# Designing a nanobody against a KTSC domain-containing protein

Target, a KTSC domain-containing protein from Pseudomonadota: MDRYKNLSGQSNVVAYELAQGSISVEFASGTYRTYVYDSNRPGPVMVAELQRLAVAGRGLNSYISSVVKSNFSRKY

Starting nanobody: QLQLVESGGGLVQAGGSMRLSCAASRNIRFYDVGWHRQAPGKQRELVAKIFDDGTNYADSVKGRFTISRDNTKNTVYLQMNSLKVEDTAVYYCAAKLAPEPDDYWGQGTQVTVSS

Predicted starting complex, target first:
């Protein structure tokens, strides 16, 4: 996984892994730590935005909280 | 288990100010925290929310209410200015980690704005 830059310094996101049509996001705390977002859930438009925010290092957590919500494919 | 306790509510005249506090039982650094309100006979509505890198406000309170966080005290505040009778409600604090479906809720604090 790639390290999330965490430019705000306060994000719960630690790392991410980009793949074609999907992203895995690792969180610092919570019951589950890794969430997978793909072309089925939440779909390719939101996955592209998740990937962009992950690389940017800012806004990924708030986008998940406010837009994607619980529309993930898998969790571990 | 995260526990949230609201305080600071009460009776205030229209045009006045009031500050609500939401004290958490543990560190809430990574939590998205929001204030919601429910007036009698109405559905609960989001008033303000604070994220890791931003805030969001309901249109009805923009410019009058301010949410803030002090992570050293595990506390989130709602500063309410220029209060109106229509702001009368029970105010609830809620917190969640972004990907998780479950919210943690406080017991609520009554705010009554009199004319």

The site combines target loops (around Ser8–Asn12 and Ser29–Tyr32), a helix carrying Asn61, Ser62, Ser65 and Ser66, and the aromatic strand residues Phe27 and Tyr35. The nanobody meets it with all three binding loops, CDR1, CDR2 and CDR3. Numbering is sequential along each chain and follows no antibody scheme.

All structures and binding effects here are computed, not measured. Each variant is built on the best design so far, the incumbent, and compared with it.

## Variant 1: p.Arg29Lys

Is the effect of p.Arg29Lys on affinity enhancing, neutral or detrimental?

Prediction: Neutral. The starting design remains the incumbent.

Arg29 in CDR1 hydrogen-bonds to the backbone of target Gly9, whereas lysine only grazes Gly9 and Gln10. A new bond from the backbone of binder Ala98 to target Asn12 may offset the loss.

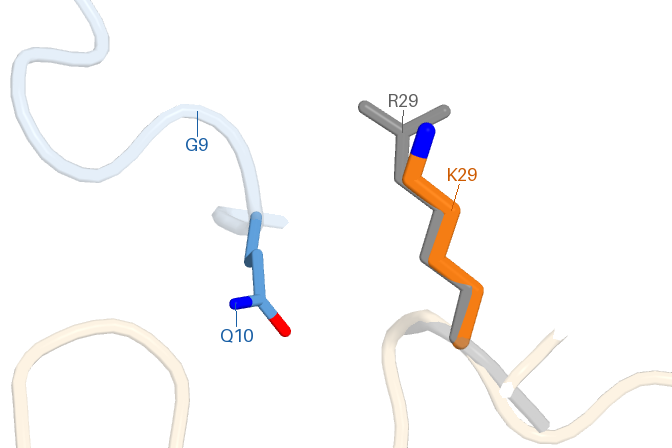
The p.Arg29Lys change beside target Gly9 and Gln10, with the old side chain gray, the new one orange and target residues blue. In every panel, a dashed line is a polar contact in that particular model; the discussion ignores those that don't recur across predictions.

## Variant 2: p.Asp32Arg

Is binding enhanced by p.Asp32Arg?

Prediction: No, diminished. Asp32 stays.

This CDR1 aspartate hydrogen-bonds to target Asn61 and Ser65. With arginine, no reliable binding pose emerges; a long, positive side chain may fit poorly against the helix.

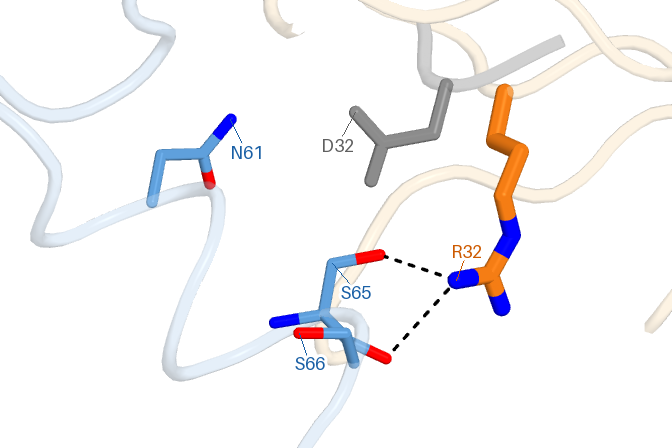
The p.Asp32Arg change beside target Asn61, Ser65 and Ser66.

## Variant 3: p.Arg29Tyr and p.Glu100His

What do p.Arg29Tyr and p.Glu100His do to affinity?

Prediction: They lower it. Neither is kept.

Binder Arg29 and Glu100 (CDR3) hydrogen-bond to the target backbone at Gly9 and Thr31, respectively. The variant cannot be placed with confidence, and either change could be responsible.

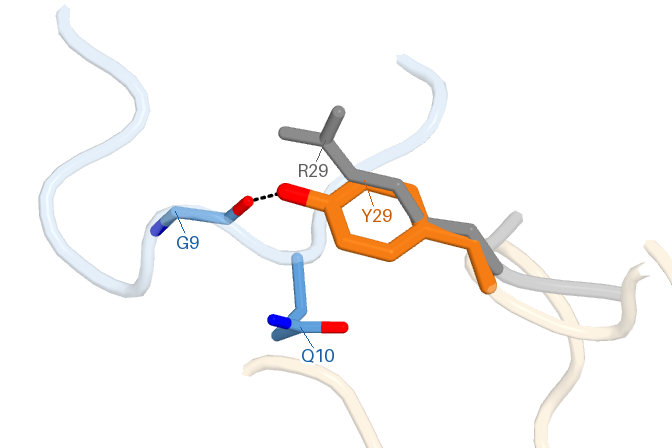
The p.Arg29Tyr change beside target Gly9 and Gln10.

## Variant 4: p.Asp53Tyr and p.Glu100Arg

In which direction do p.Asp53Tyr and p.Glu100Arg shift affinity?

Prediction: Downward; affinity likely drops. The incumbent stands.

Asp53 in CDR2 hydrogen-bonds to target Ser62 and the Gly59 backbone. Both it and binder Glu100 give way to bulkier, nonacidic residues, and the pose becomes uncertain. Their effects cannot be separated.

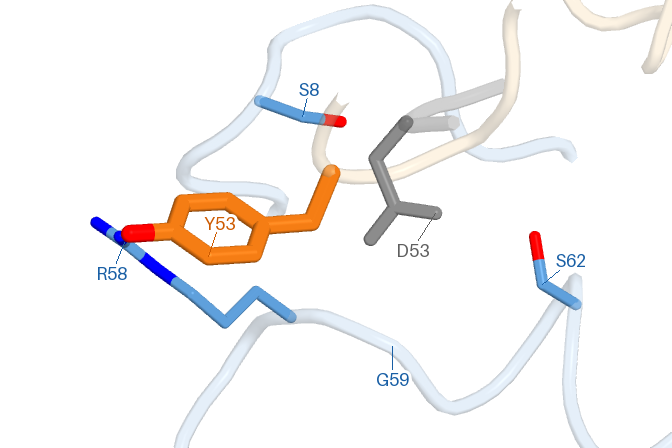
The p.Asp53Tyr change beside target Arg58, Gly59 and Ser62.

## Variant 5: p.Asp52Lys

True or false: p.Asp52Lys changes binding very little.

Prediction: False; binding deteriorates. Asp52 stays.

Asp52 in CDR2 nestles against target Gln10, Ser11 and Asn61, hydrogen-bonding to Ser11. Lysine yields no dependable pose, perhaps because this polar niche suits a short hydrogen-bond acceptor.

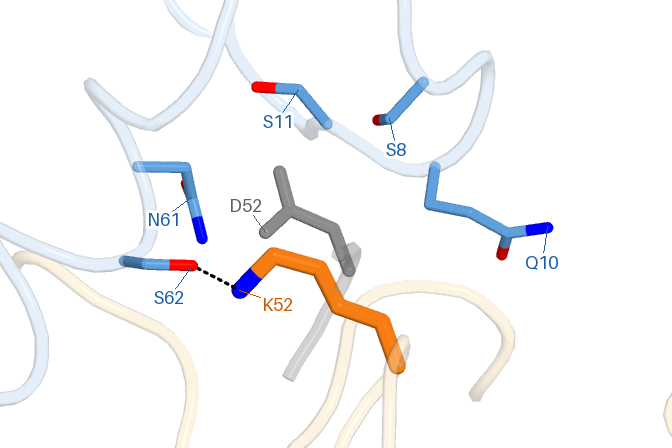
The p.Asp52Lys change beside target Gln10, Ser11 and Asn61.

## Variant 6: p.Phe30Ala and p.Ala98His

Classify p.Phe30Ala with p.Ala98His: enhancing, neutral or detrimental?

Prediction: Detrimental. Both are dropped.

Phe30 in CDR1 lies against target Gln10, Ser11, Asn12 and Ala28, while Ala98 in CDR3 touches target Ser65. The variant has no convincing pose. Lost packing, added crowding or both could explain this.

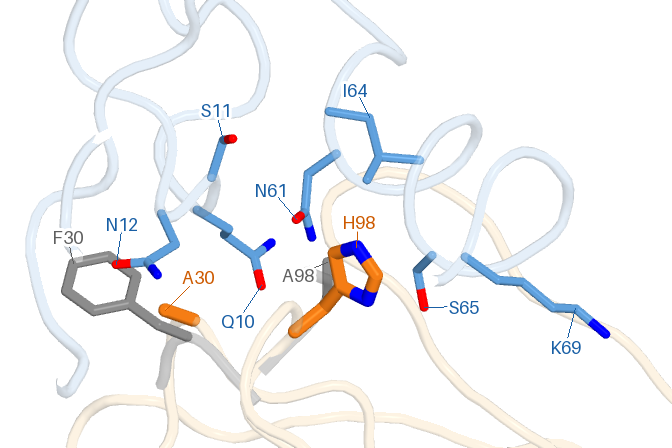
The p.Phe30Ala and p.Ala98His changes with target Gln10, Asn12 and Ser65.

## Variant 7: p.Asp52His

Is binding enhanced by p.Asp52His?

Prediction: No, diminished. Asp52 again stays.

Like lysine, histidine leaves the complex uncertain. Two different, larger replacements now suggest that aspartate's compactness or charge matters between target Ser11 and Asn61.

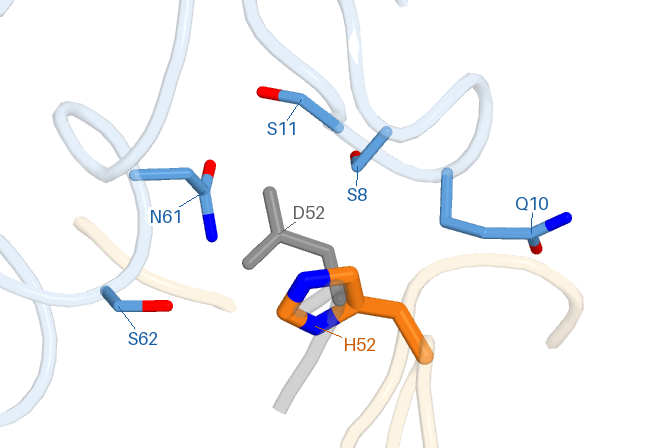
The p.Asp52His change beside target Gln10, Ser11 and Asn61.

## Variant 8: p.Phe30Leu

What does p.Phe30Leu do to affinity?

Prediction: It raises it greatly. This variant becomes the incumbent.

Leucine keeps the packing against target Gln10 and Asn12 but gives up Ser11 and Ala28. Binder Arg29 now rests against target Gln10, and binder Asp52 switches its hydrogen bond from target Ser11 to Ser8. Binder Asp32 loses its bond to target Asn61, and binder Phe51 its contact with target Ser65.

A smaller, still substantial hydrophobic side chain may let the loops settle better, though these exchanges do not clearly explain so large a gain.

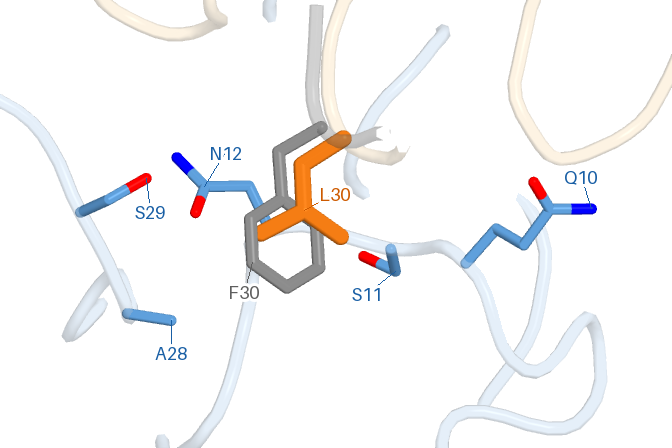
The p.Phe30Leu change beside target Gln10, Ser11, Asn12 and Ala28.

## Variant 9: p.Asp53Tyr and p.Glu100His

Which way do p.Asp53Tyr and p.Glu100His shift affinity?

Prediction: Sharply downward. Neither is kept.

In the incumbent, Asp53 hydrogen-bonds to target Ser62, and Glu100 to the backbone of target Thr31. Replacing both acids again leaves no trustworthy pose, without revealing which matters more.

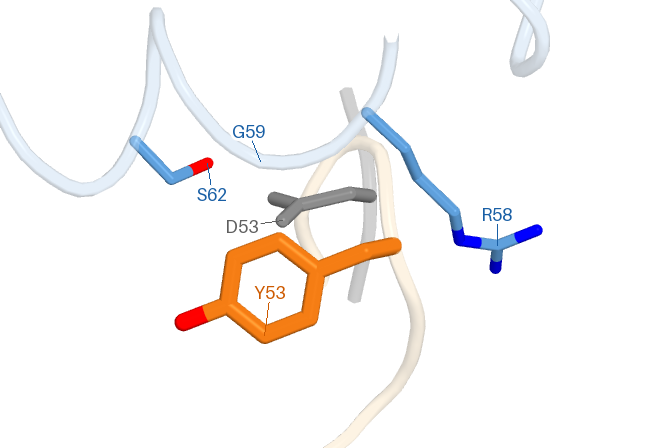
The p.Asp53Tyr change beside target Arg58, Gly59 and Ser62.

## Variant 10: p.Lys96Gln

True or false: p.Lys96Gln changes binding very little.

Prediction: False; binding improves. Gln96 joins Leu30 in the incumbent.

Lys96 in CDR3 hydrogen-bonds to the backbone of target Ser65, which glutamine merely brushes. The contacts do not explain the gain. One possibility is that a neutral side chain is less costly to shield from water.

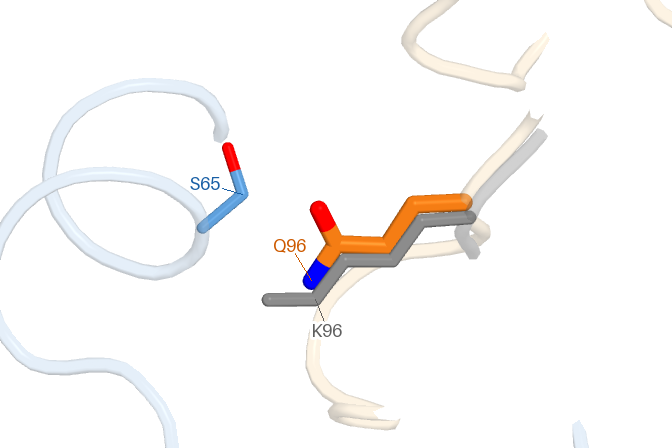
The p.Lys96Gln change beside target Ser65.

## Variant 11: p.Leu97Ile

Classify p.Leu97Ile: enhancing, neutral or detrimental?

Prediction: Detrimental. Leu97 stays.

Leu97 in CDR3 contacts target Asn12 and Ser29, but isoleucine reaches only Asn12. Binder Glu100 also loses its bond to target Thr31. The two side chains are isomers, so branching nearer the backbone probably makes the poorer fit.

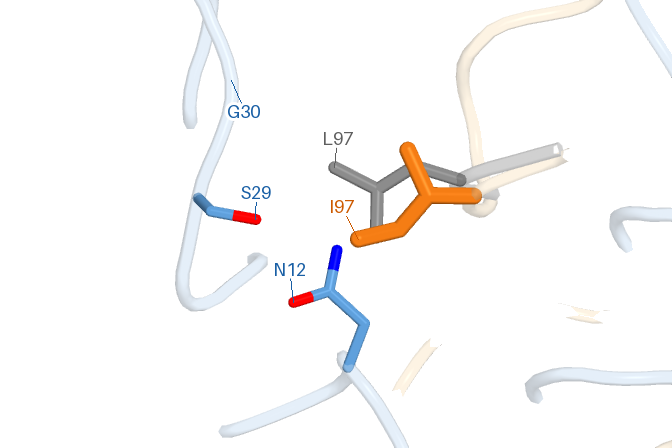
The p.Leu97Ile change beside target Asn12, Ser29 and Gly30.

## Variant 12: p.Asp32Asn

Is binding enhanced by p.Asp32Asn?

Prediction: No, essentially unaltered. The incumbent stands.

The incumbent's Asp32 hydrogen-bonds only to target Ser65; asparagine, both donor and acceptor, also bonds to target Asn61. Binder Asp52 gains a bond to that same residue, and binder Phe51 regains target Ser65. Two losses may cancel these gains: binder Ala98's packing against target Ser65, and binder Glu100's bond to target Thr31.

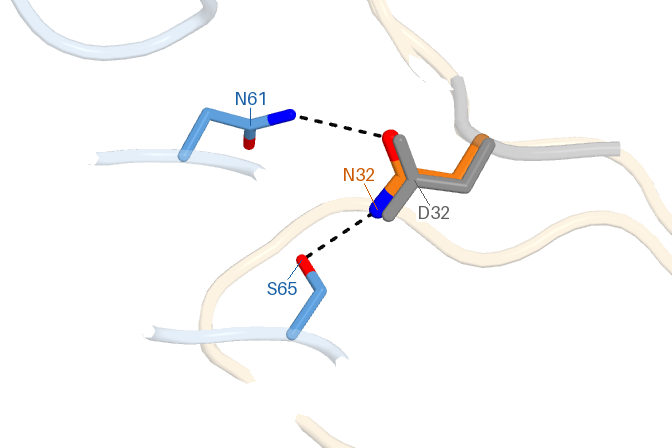
The p.Asp32Asn change beside target Asn61 and Ser65.

## Variant 13: p.Asp32Lys

What does p.Asp32Lys do to affinity?

Prediction: It lowers it greatly. The change is dropped.

Lysine replaces the short side chain bonded to target Ser65, and no credible pose results. As with arginine, length or positive charge seems unwelcome beside the helix.

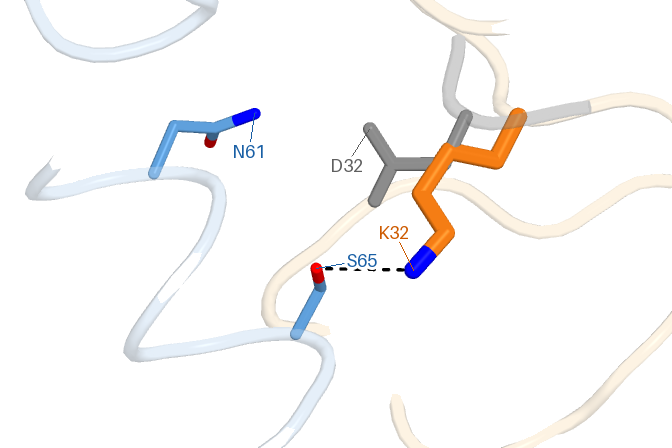
The p.Asp32Lys change beside target Asn61 and Ser65.

## Variant 14: p.Asp32Asn and p.Asp103Pro

In which direction do p.Asp32Asn and p.Asp103Pro shift affinity?

Prediction: Upward; affinity likely rises. Both enter the incumbent.

Binder Asn32 bonds to target Asn61 and Ser65, with the same surrounding gains and losses as in variant 12. Since that change alone is neutral, the comparison points to Pro103, at least alongside Asn32. Neither aspartate nor proline at this CDR3 position steadily touches the target, so the benefit may come from stiffening the loop or removing a charge.

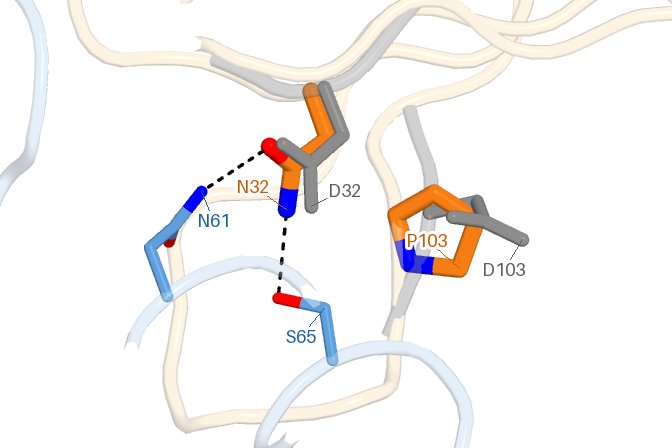
The p.Asp32Asn and p.Asp103Pro changes with target Asn61 and Ser65.

## Variant 15: p.Pro99Val

True or false: p.Pro99Val changes binding very little.

Prediction: False; binding deteriorates severely. Pro99 stays.

Either residue at this CDR3 position sits against target Phe27 and Tyr35. Elsewhere, binder Arg29, Leu30 and Asp52 lose interactions with target Gly9, Gln10 and Ser8, respectively, while new ones form with target Ser11, Phe27 and Thr31. Proline's ring may hold a loop shape that positions the wider interface.

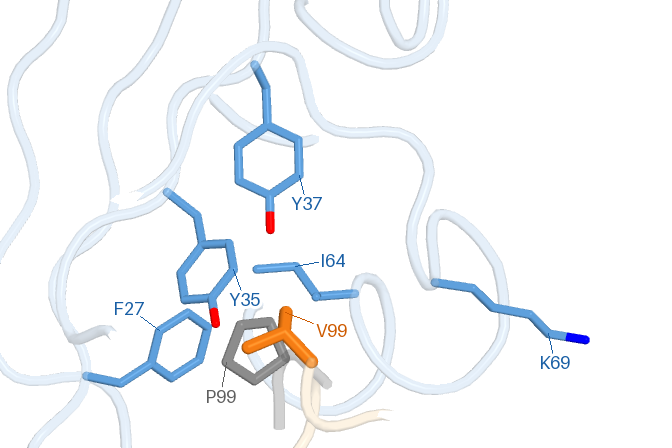
The p.Pro99Val change beside target Phe27, Tyr35 and Tyr37.

## Variant 16: p.Leu30Pro and p.Asn32Ser

Classify p.Leu30Pro with p.Asn32Ser: enhancing, neutral or detrimental?

Prediction: Strongly detrimental. Neither is kept.

The incumbent's Leu30 touches target Gln10, and its Asn32 bonds to target Asn61 and Ser65. The variant cannot be reliably placed. Proline may distort CDR1, or serine may fall short of the helix; the pair does not distinguish these.

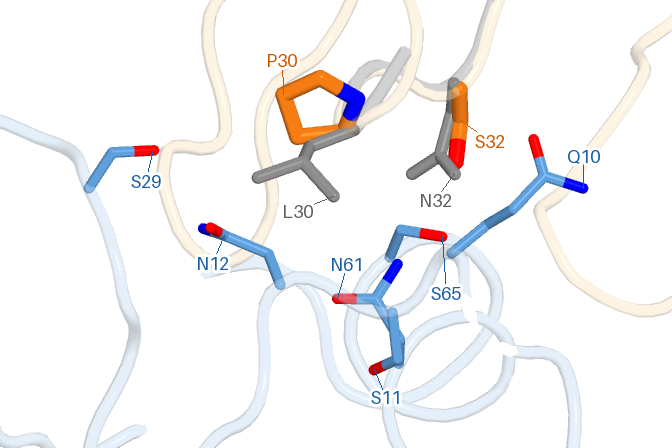
The p.Leu30Pro and p.Asn32Ser changes with target Gln10, Asn61 and Ser65.

## The resulting design

Variant 14 is the overall best, carrying p.Phe30Leu, p.Asp32Asn, p.Lys96Gln and p.Asp103Pro. Its interface is confidently modeled, and it is predicted to bind far better than the starting nanobody.

Final sequence: QLQLVESGGGLVQAGGSMRLSCAASRNIRLYNVGWHRQAPGKQRELVAKIFDDGTNYADSVKGRFTISRDNTKNTVYLQMNSLKVEDTAVYYCAAQLAPEPDPYWGQGTQVTVSS

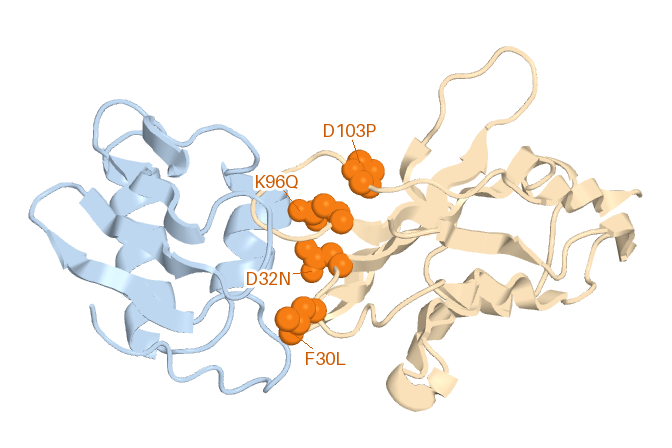
The final complex, with the target pale blue, the binder pale orange and side chains that differ from the start as orange spheres.

## What this target wants from a binder

Along the target's helix and neighboring loop, the predictions favor short polar side chains. Binder Asn32 bonds to target Asn61 and Ser65, binder Asp52 to target Ser8 and Asn61, and binder Asp53 to target Ser62. The binder's Phe51, never varied, lies against the helix.

For packing, they favor particular shapes: leucine at binder position 30 against target Gln10, leucine at 97 against target Asn12 and Ser29, and proline at 99 against target Phe27 and Tyr35. Binder Glu100 ends with a hydrogen bond to target Tyr35 and a salt bridge to target Lys75, though it is never changed alone. The binder's Gln96 and Pro103 (alongside Asn32) are favored despite little or no steady contact.

The predictions argue against long, positive residues at binder position 32, lysine or histidine at 52, the β-branched replacements tried at 97 and 99, and exchanging the acids at 53 and 100 together for bulkier residues.